The target was a TlpA family protein disulfide reductase from Bacteroidota.

Target sequence: MRKLLLLLLFLLPLHSFSQEKEMYAESILNKKAPVLVVEKWISDIPDTKGKFVLIDFWATWCTTYNLVIPQLNQFKTEFENDLIIIGISDESKRKVDKLIEPKIEYYSAIDSRRKSNKLLKLKALPHCIIIDPYGIVRWEGDPLLKGFELTSDVIKDIIKKYKNPKN

Starting binder sequence: MPIFDSLVYYEFDGNIDFEFYDNDGNVDFAIYPEFVDEFLDKGYIKRVYKRIGDELYEVKDRRKLRDLR

Backbone model:
Amino acid sequence: MRKLLLLLLFLLPLHSFSQEKEMYAESILNKKAPVLVVEKWISDIPDTKGKFVLIDFWATWCTTYNLVIPQLNQFKTEFENDLIIIGISDESKRKVDKLIEPKIEYYSAIDSRRKSNKLLKLKALPHCIIIDPYGIVRWEGDPLLKGFELTSDVIKDIIKKYKNPKN
Amino acid sequence: MPIFDSLVYYEFDGNIDFEFYDNDGNVDFAIYPEFVDEFLDKGYIKRVYKRIGDELYEVKDRRKLRDLR
């Protein structure tokens, strides 16, 4: 009886999680991240060696940036020692430069050919992934999705679990 | 099965913008236009509205959605 209860609990969360994540992109959770290519850096080029990397896929035509950008600015400050944040837009630099507010305070790049979008089979925005220092995706999804939000506590737990891999 | 009730879109400054609302009206998210038909077919969204000012107009003819590509 206890074994059956564990199986049921195991199946329920996985089913719901997979369905919602599939809307946005193909799942690469716990898999090696593909090599993400950018055409142009708006910011300086980050040094991601030994760091966690949060990639935010965004666009000026998806107004969720008004909520996501300030949240990621906060995460940049809070996790400065462990986390590099990169915003990737599939728009031209000219379009992205027209966005005055909110100000992106993290690294920012352009992928106007959608090469990274195609690698992830990205269908919807906003979409974030968090890559551990060993190149494995440990979080993926819409950071605003109710019940599955990307929060400071989620990031803390990921850093704690995957920074030192004697797991 | 459907995560969101509706897609709402509008034209802004010569561009088409998309907003989604959950059943509680709290979550914005956007679909690349070429996937709107897929989202309807898979049941991820139930219906599409065009917003003009403060008014919403349901788009029942899916051929009009293909013009958003």

All structures and outcomes described here were predicted by computation, and none was measured experimentally.

The first variant carried D28V/F29G in the binder's third strand. D28 had only grazed target T64 and P126, while F29 had rested against target M23, Y24 and A124. With D28V/F29G, the binder was predicted to bind far more avidly, and it became the current lead. Both new residues made only light contacts, including with target L125 and P126, but binder F4 now reached target L145 and binder E19 hydrogen-bonded to target T63. Shedding a bulky ring and a charge may have let the strand settle better, though neither substitution was tested alone.

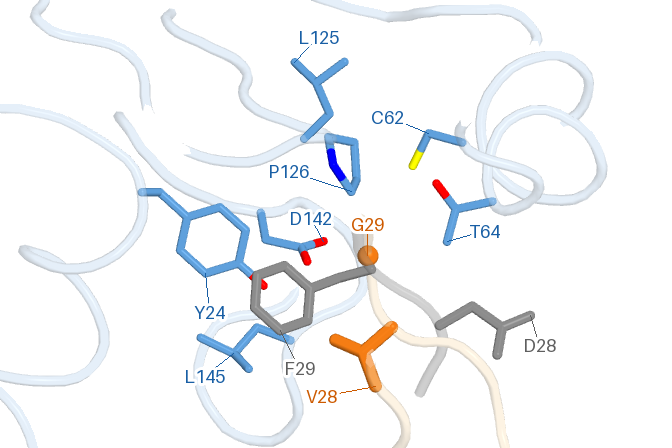
D28V/F29G, with old side chains in gray, new ones in orange, and target Y24, C62, T64, L125, P126, D142 and L145 in blue. Each close-up shows one of several predicted models, with close polar atoms joined by dashes; the text counts only contacts that most of the models share.

F4Y/E38R changed a loop phenylalanine that touched target M23 and L145, and a helix glutamate salt-bridged to target K123. With both in place, the modelled binder appeared to underperform the current lead. Y4 kept M23 but lost L145, and R38 put a positive charge beside K123. Either the repulsion or the lost nonpolar contact could have been responsible.

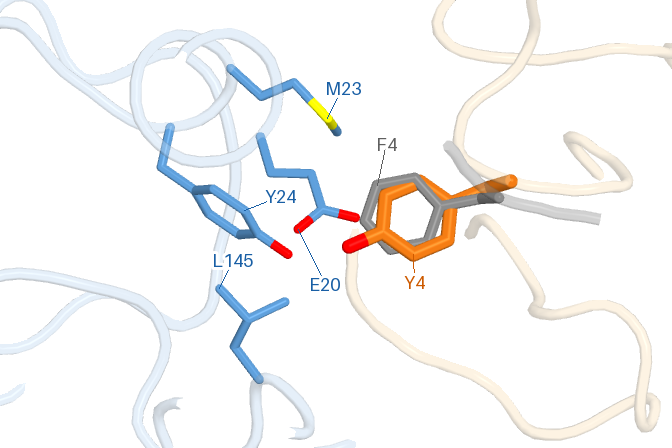
F4Y beside target E20, M23, Y24 and L145.

Y32V replaced a loop tyrosine that lay among target W61, D90, R114, L122, K123 and L125 and hydrogen-bonded to D90 and N117. When it was introduced into the current lead, predicted binding declined sharply. V32 retained only its contact with K123, including a backbone hydrogen bond. Valine was probably too short to fill the site, and it had no hydroxyl to offer the polar residues there.

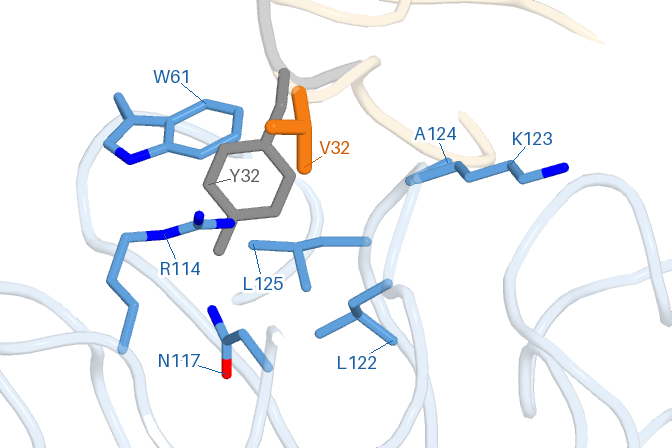
Y32V among target W61, R114, N117, L122, K123, A124 and L125.

D22K reversed the charge of a binder loop residue that had brushed target K146. With D22K, the binder was expected to bind much less avidly than the current lead. K22 formed a salt bridge with target E22, but binder F4 lost target L145 and binder E19 lost part of its hold on target T63. The new pairing may have drawn the binder out of a better position.

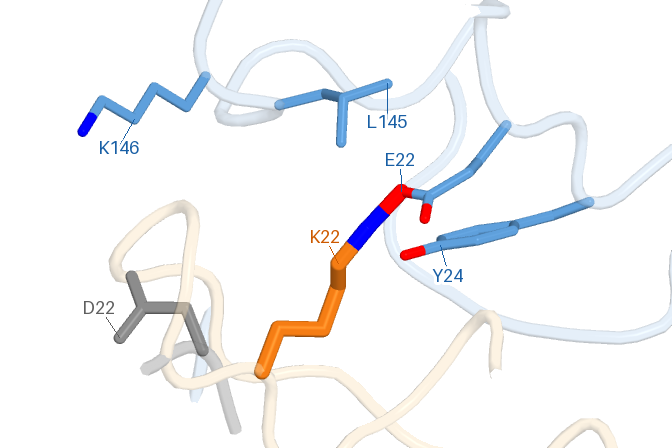
D22K near target E22, Y24, L145 and K146.

In D17S/V27W, the original aspartate had lightly touched target W61 and the valine had leaned on target T64. With this pair in place, the binder appeared to trail the current lead in predicted affinity. S17 made no lasting contact. W27 spread across target C62, T63 and T64, while binder E19 lost its hydrogen bonds to T63, suggesting that the large ring had displaced a useful polar partner.

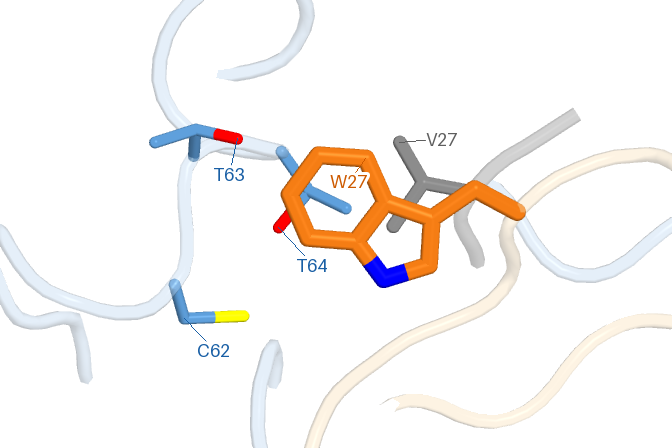
V27W alongside target C62, T63 and T64.

E19S/E34D shortened two binder glutamates: E19, hydrogen-bonded to target T63, and E34, salt-bridged to target R114. When these substitutions entered the current lead, computed binding fell steeply. Neither new residue kept a steady contact with the target. Aspartate preserved the charge at position 34 yet lost the bridge, so reach probably mattered, although the cost could not be divided between the two sites.

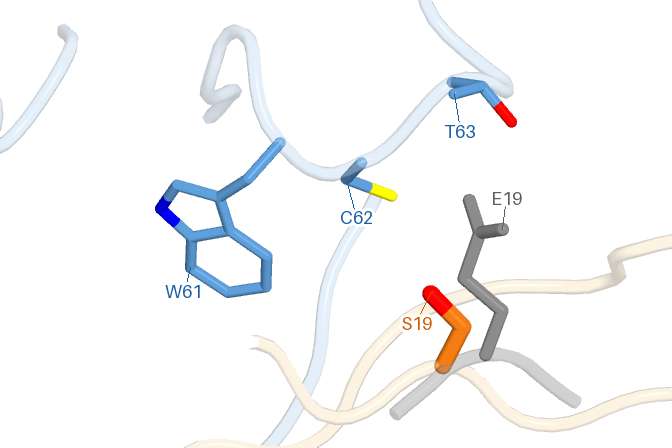
E19S near target W61, C62 and T63.

D17E/E34K lengthened the aspartate at the edge of target W61 and reversed the charge that had paired with target R114. With D17E/E34K, the predictions suggested, the binder might well bind less avidly than the current lead. E17 settled against W61 and binder D22 gained a salt bridge to target K146, but K34 found no partner. Losing the attraction to R114 plausibly outweighed those gains.

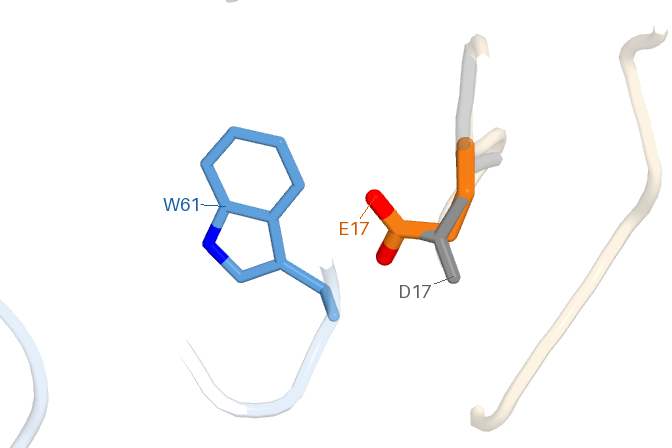
D17E next to target W61.

Y32E put an acid in place of the tyrosine that had nestled between target W61 and L125 and hydrogen-bonded to D90 and N117. With Y32E in place, the modelled binder appeared to fall far short of the current lead. E32 still touched target W61 and K123 and formed a salt bridge with R114, but binder E34 lost its own bridge to that arginine. The new charge also sat near target D90, so repulsion likely compounded the loss of the ring.

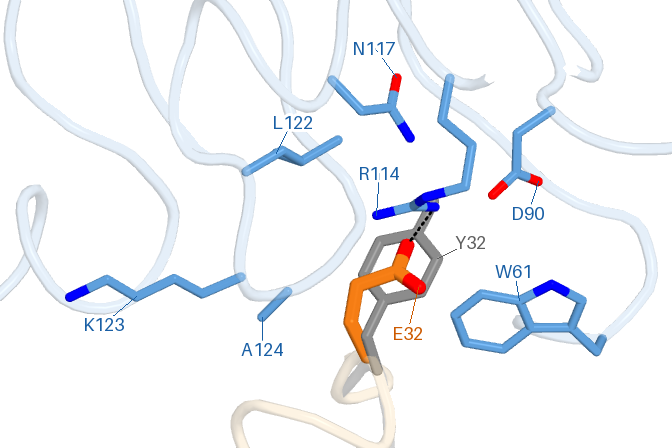
Y32E among target W61, D90, R114, N117, L122, K123 and A124.

F39G removed a side chain in the binder's first helix that had pressed against target M23. When F39G was introduced into the current lead, predicted binding dropped markedly. G39 made no stable contact, binder F4 lost target L145, and binder E19 loosened at target T63. These distant changes suggested that the ring had helped position the binder, and glycine may also have destabilized the helix.

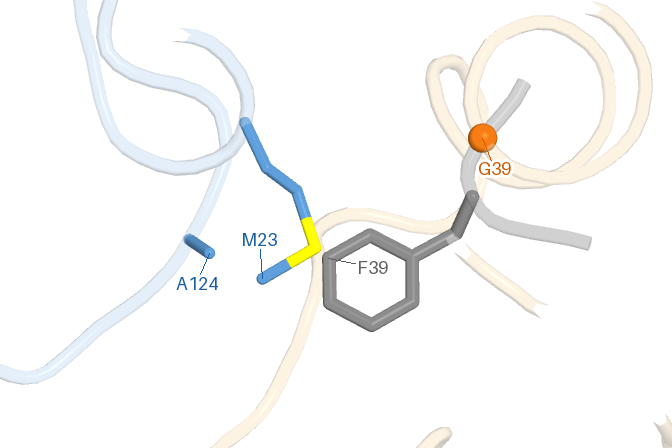
F39G beside target M23 and A124.

N15Q/D17V altered the second strand, where N15 had skimmed target K95 and D17 had skimmed target W61. With N15Q/D17V, the binder was predicted to bind more avidly, and this variant became the current lead. Q15 and V17 both lay against W61, and binder D13 gained a salt bridge to K95. Binder E19 gave up some contact with target T63 but kept a hydrogen bond to it. Valine probably suited both the strand and the tryptophan's nonpolar face better than aspartate, though its contribution was not separated from that of Q15.

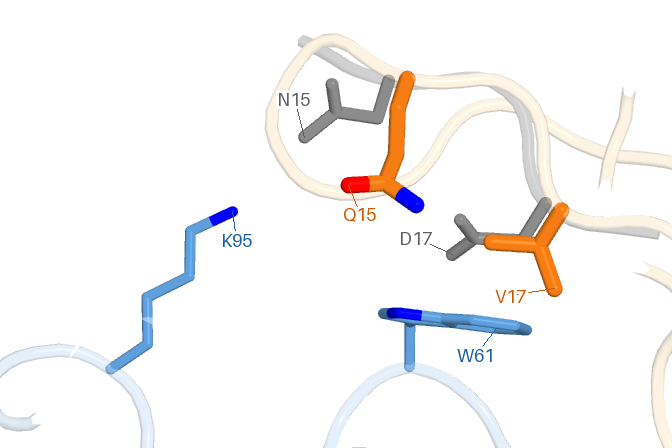
N15Q/D17V with target W61 and K95.

F20L exchanged a second-strand phenylalanine that had contacted target M23, Y24 and A124. With F20L in place, the modelled binder appeared to outbind the current lead, and the substitution was carried forward. L20 itself touched only Y24, but binder I3 gained contact with M23 and binder F39 with Y24. The smaller hydrophobic side chain may have left room for its neighbors to close in.

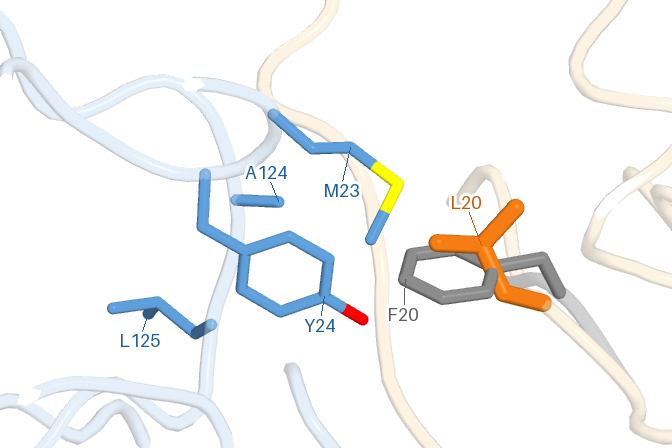
F20L near target M23, Y24, A124 and L125.

D67L changed a residue in the binder's second helix that had no persistent contact with the target. When it was added to the current lead, computed binding held steady, and it was not kept. L67 also stayed clear of the target, which likely explained why trading a charge for a hydrophobic group mattered so little.

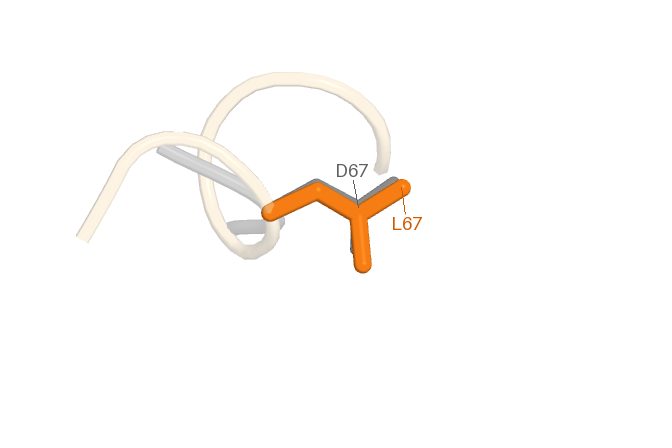
D67L, with no target residue close enough to be drawn.

F12L/R62L placed leucines in the first strand and second helix, where neither original residue had steadily engaged the target. With F12L/R62L, the binder was expected to bind about as before, so the current lead stayed unchanged. L12 reached target W61, while L62 remained out of contact. The extra touch on W61 brought no evident benefit, for reasons the contacts did not reveal.

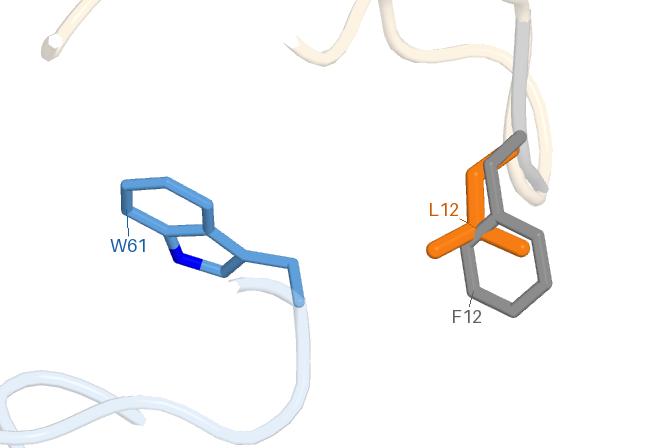
F12L beside target W61.

A30M/Y32F enlarged an alanine that sat against target W61 and C62, and removed the hydroxyl from the tyrosine bonded to target D90 and N117. With both in place, the binder appeared to underperform the current lead in the predictions. M30 kept the alanine's contacts and F32 kept most of the ring's, but the hydrogen bonds to D90 and N117 vanished, as did the one from binder E19 to target T63. The missing hydroxyl was a plausible cause, although methionine's bulk could have contributed.

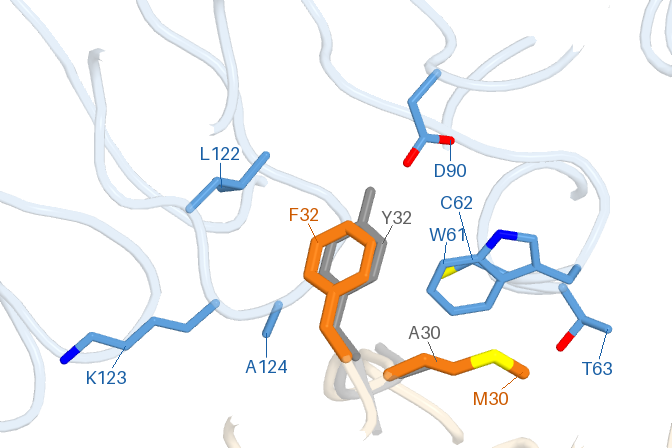
A30M/Y32F among target W61, C62, T63, D90, L122, K123 and A124.

E19L/K42G replaced the glutamate hydrogen-bonded to target T63 and a helix lysine lying near the like charge of target K123. When the pair was introduced into the current lead, predicted binding declined greatly. L19 merely brushed target W61, and G42 had no steady partner. Binder L20, D24 and V27 also lost their respective contacts with target Y24, K146 and T64. Any relief from repulsion was apparently outweighed by the lost hydrogen bond, a more flexible helix, or both.

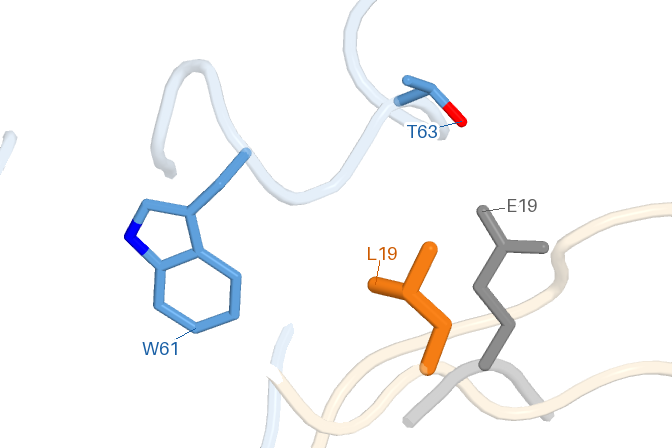
E19L near target W61 and T63.

G29F/Y44I restored the starting phenylalanine where glycine had lightly touched target Y24, C62, T64, L125, P126 and D142, and replaced a loop tyrosine resting on target M23. With G29F/Y44I, the binder was predicted to bind far less avidly than the current lead. F29 contacted target Y24, A124 and D142, but I44 had no lasting partner, and binder I3, L20 and Y32 lost target M23, Y24 and L122, respectively. Crowding at position 29 would fit the first variant too, though the loss of Y44 may have shared the blame.

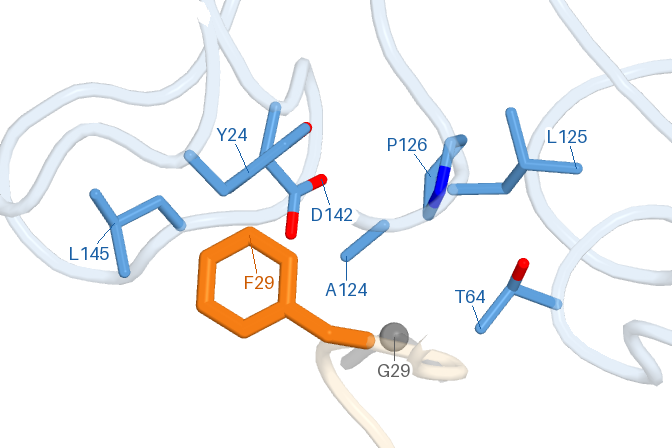
G29F among target Y24, T64, A124, L125, P126, D142 and L145.

The best design overall carried N15Q/D17V/F20L/D28V/F29G, and its predicted binding was far better than that of the starting binder.

Final binder sequence: MPIFDSLVYYEFDGQIVFELYDNDGNVVGAIYPEFVDEFLDKGYIKRVYKRIGDELYEVKDRRKLRDLR

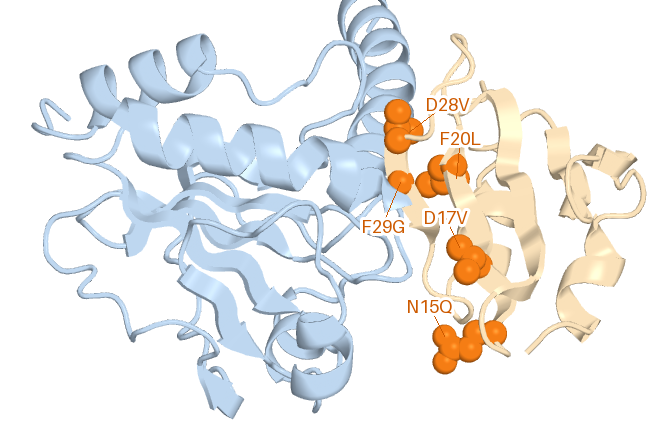
The whole final complex, with the target in pale blue, the binder in pale orange, and side chains that differ from the start as orange spheres.

For this target, the predictions favored a tyrosine at binder position 32, combining broad ring contacts with hydrogen bonds to target D90 and N117. Backbone hydrogen bonds from binder A30 and Y32 to target L125 and K123 held the same region. Just before those residues, the favored strand had valine at 28 and glycine at 29.

Around target M23, Y24 and L145, the predictions favored a hydrophobic cluster of binder I3, F4, L20, F39 and Y44, with leucine preferred to phenylalanine at 20. Near target W61, they favored binder V17 together with Q15. The preferred polar partners were acids with enough reach: binder E19 for target T63, E34 for target R114 and E38 for target K123, with binder D24 also pairing with target K146.

The clearest changes to avoid, each tested alone, were valine or glutamate at binder position 32, glycine at 39 and lysine at 22. Paired substitutions also argued, less directly, against bulky residues at 27, 29 and 30, positive charges at 34 and 38, and short or nonpolar replacements for E19. Several variants gained a local contact while losing others elsewhere, so predicted affinity was best understood from the fit of the whole interface.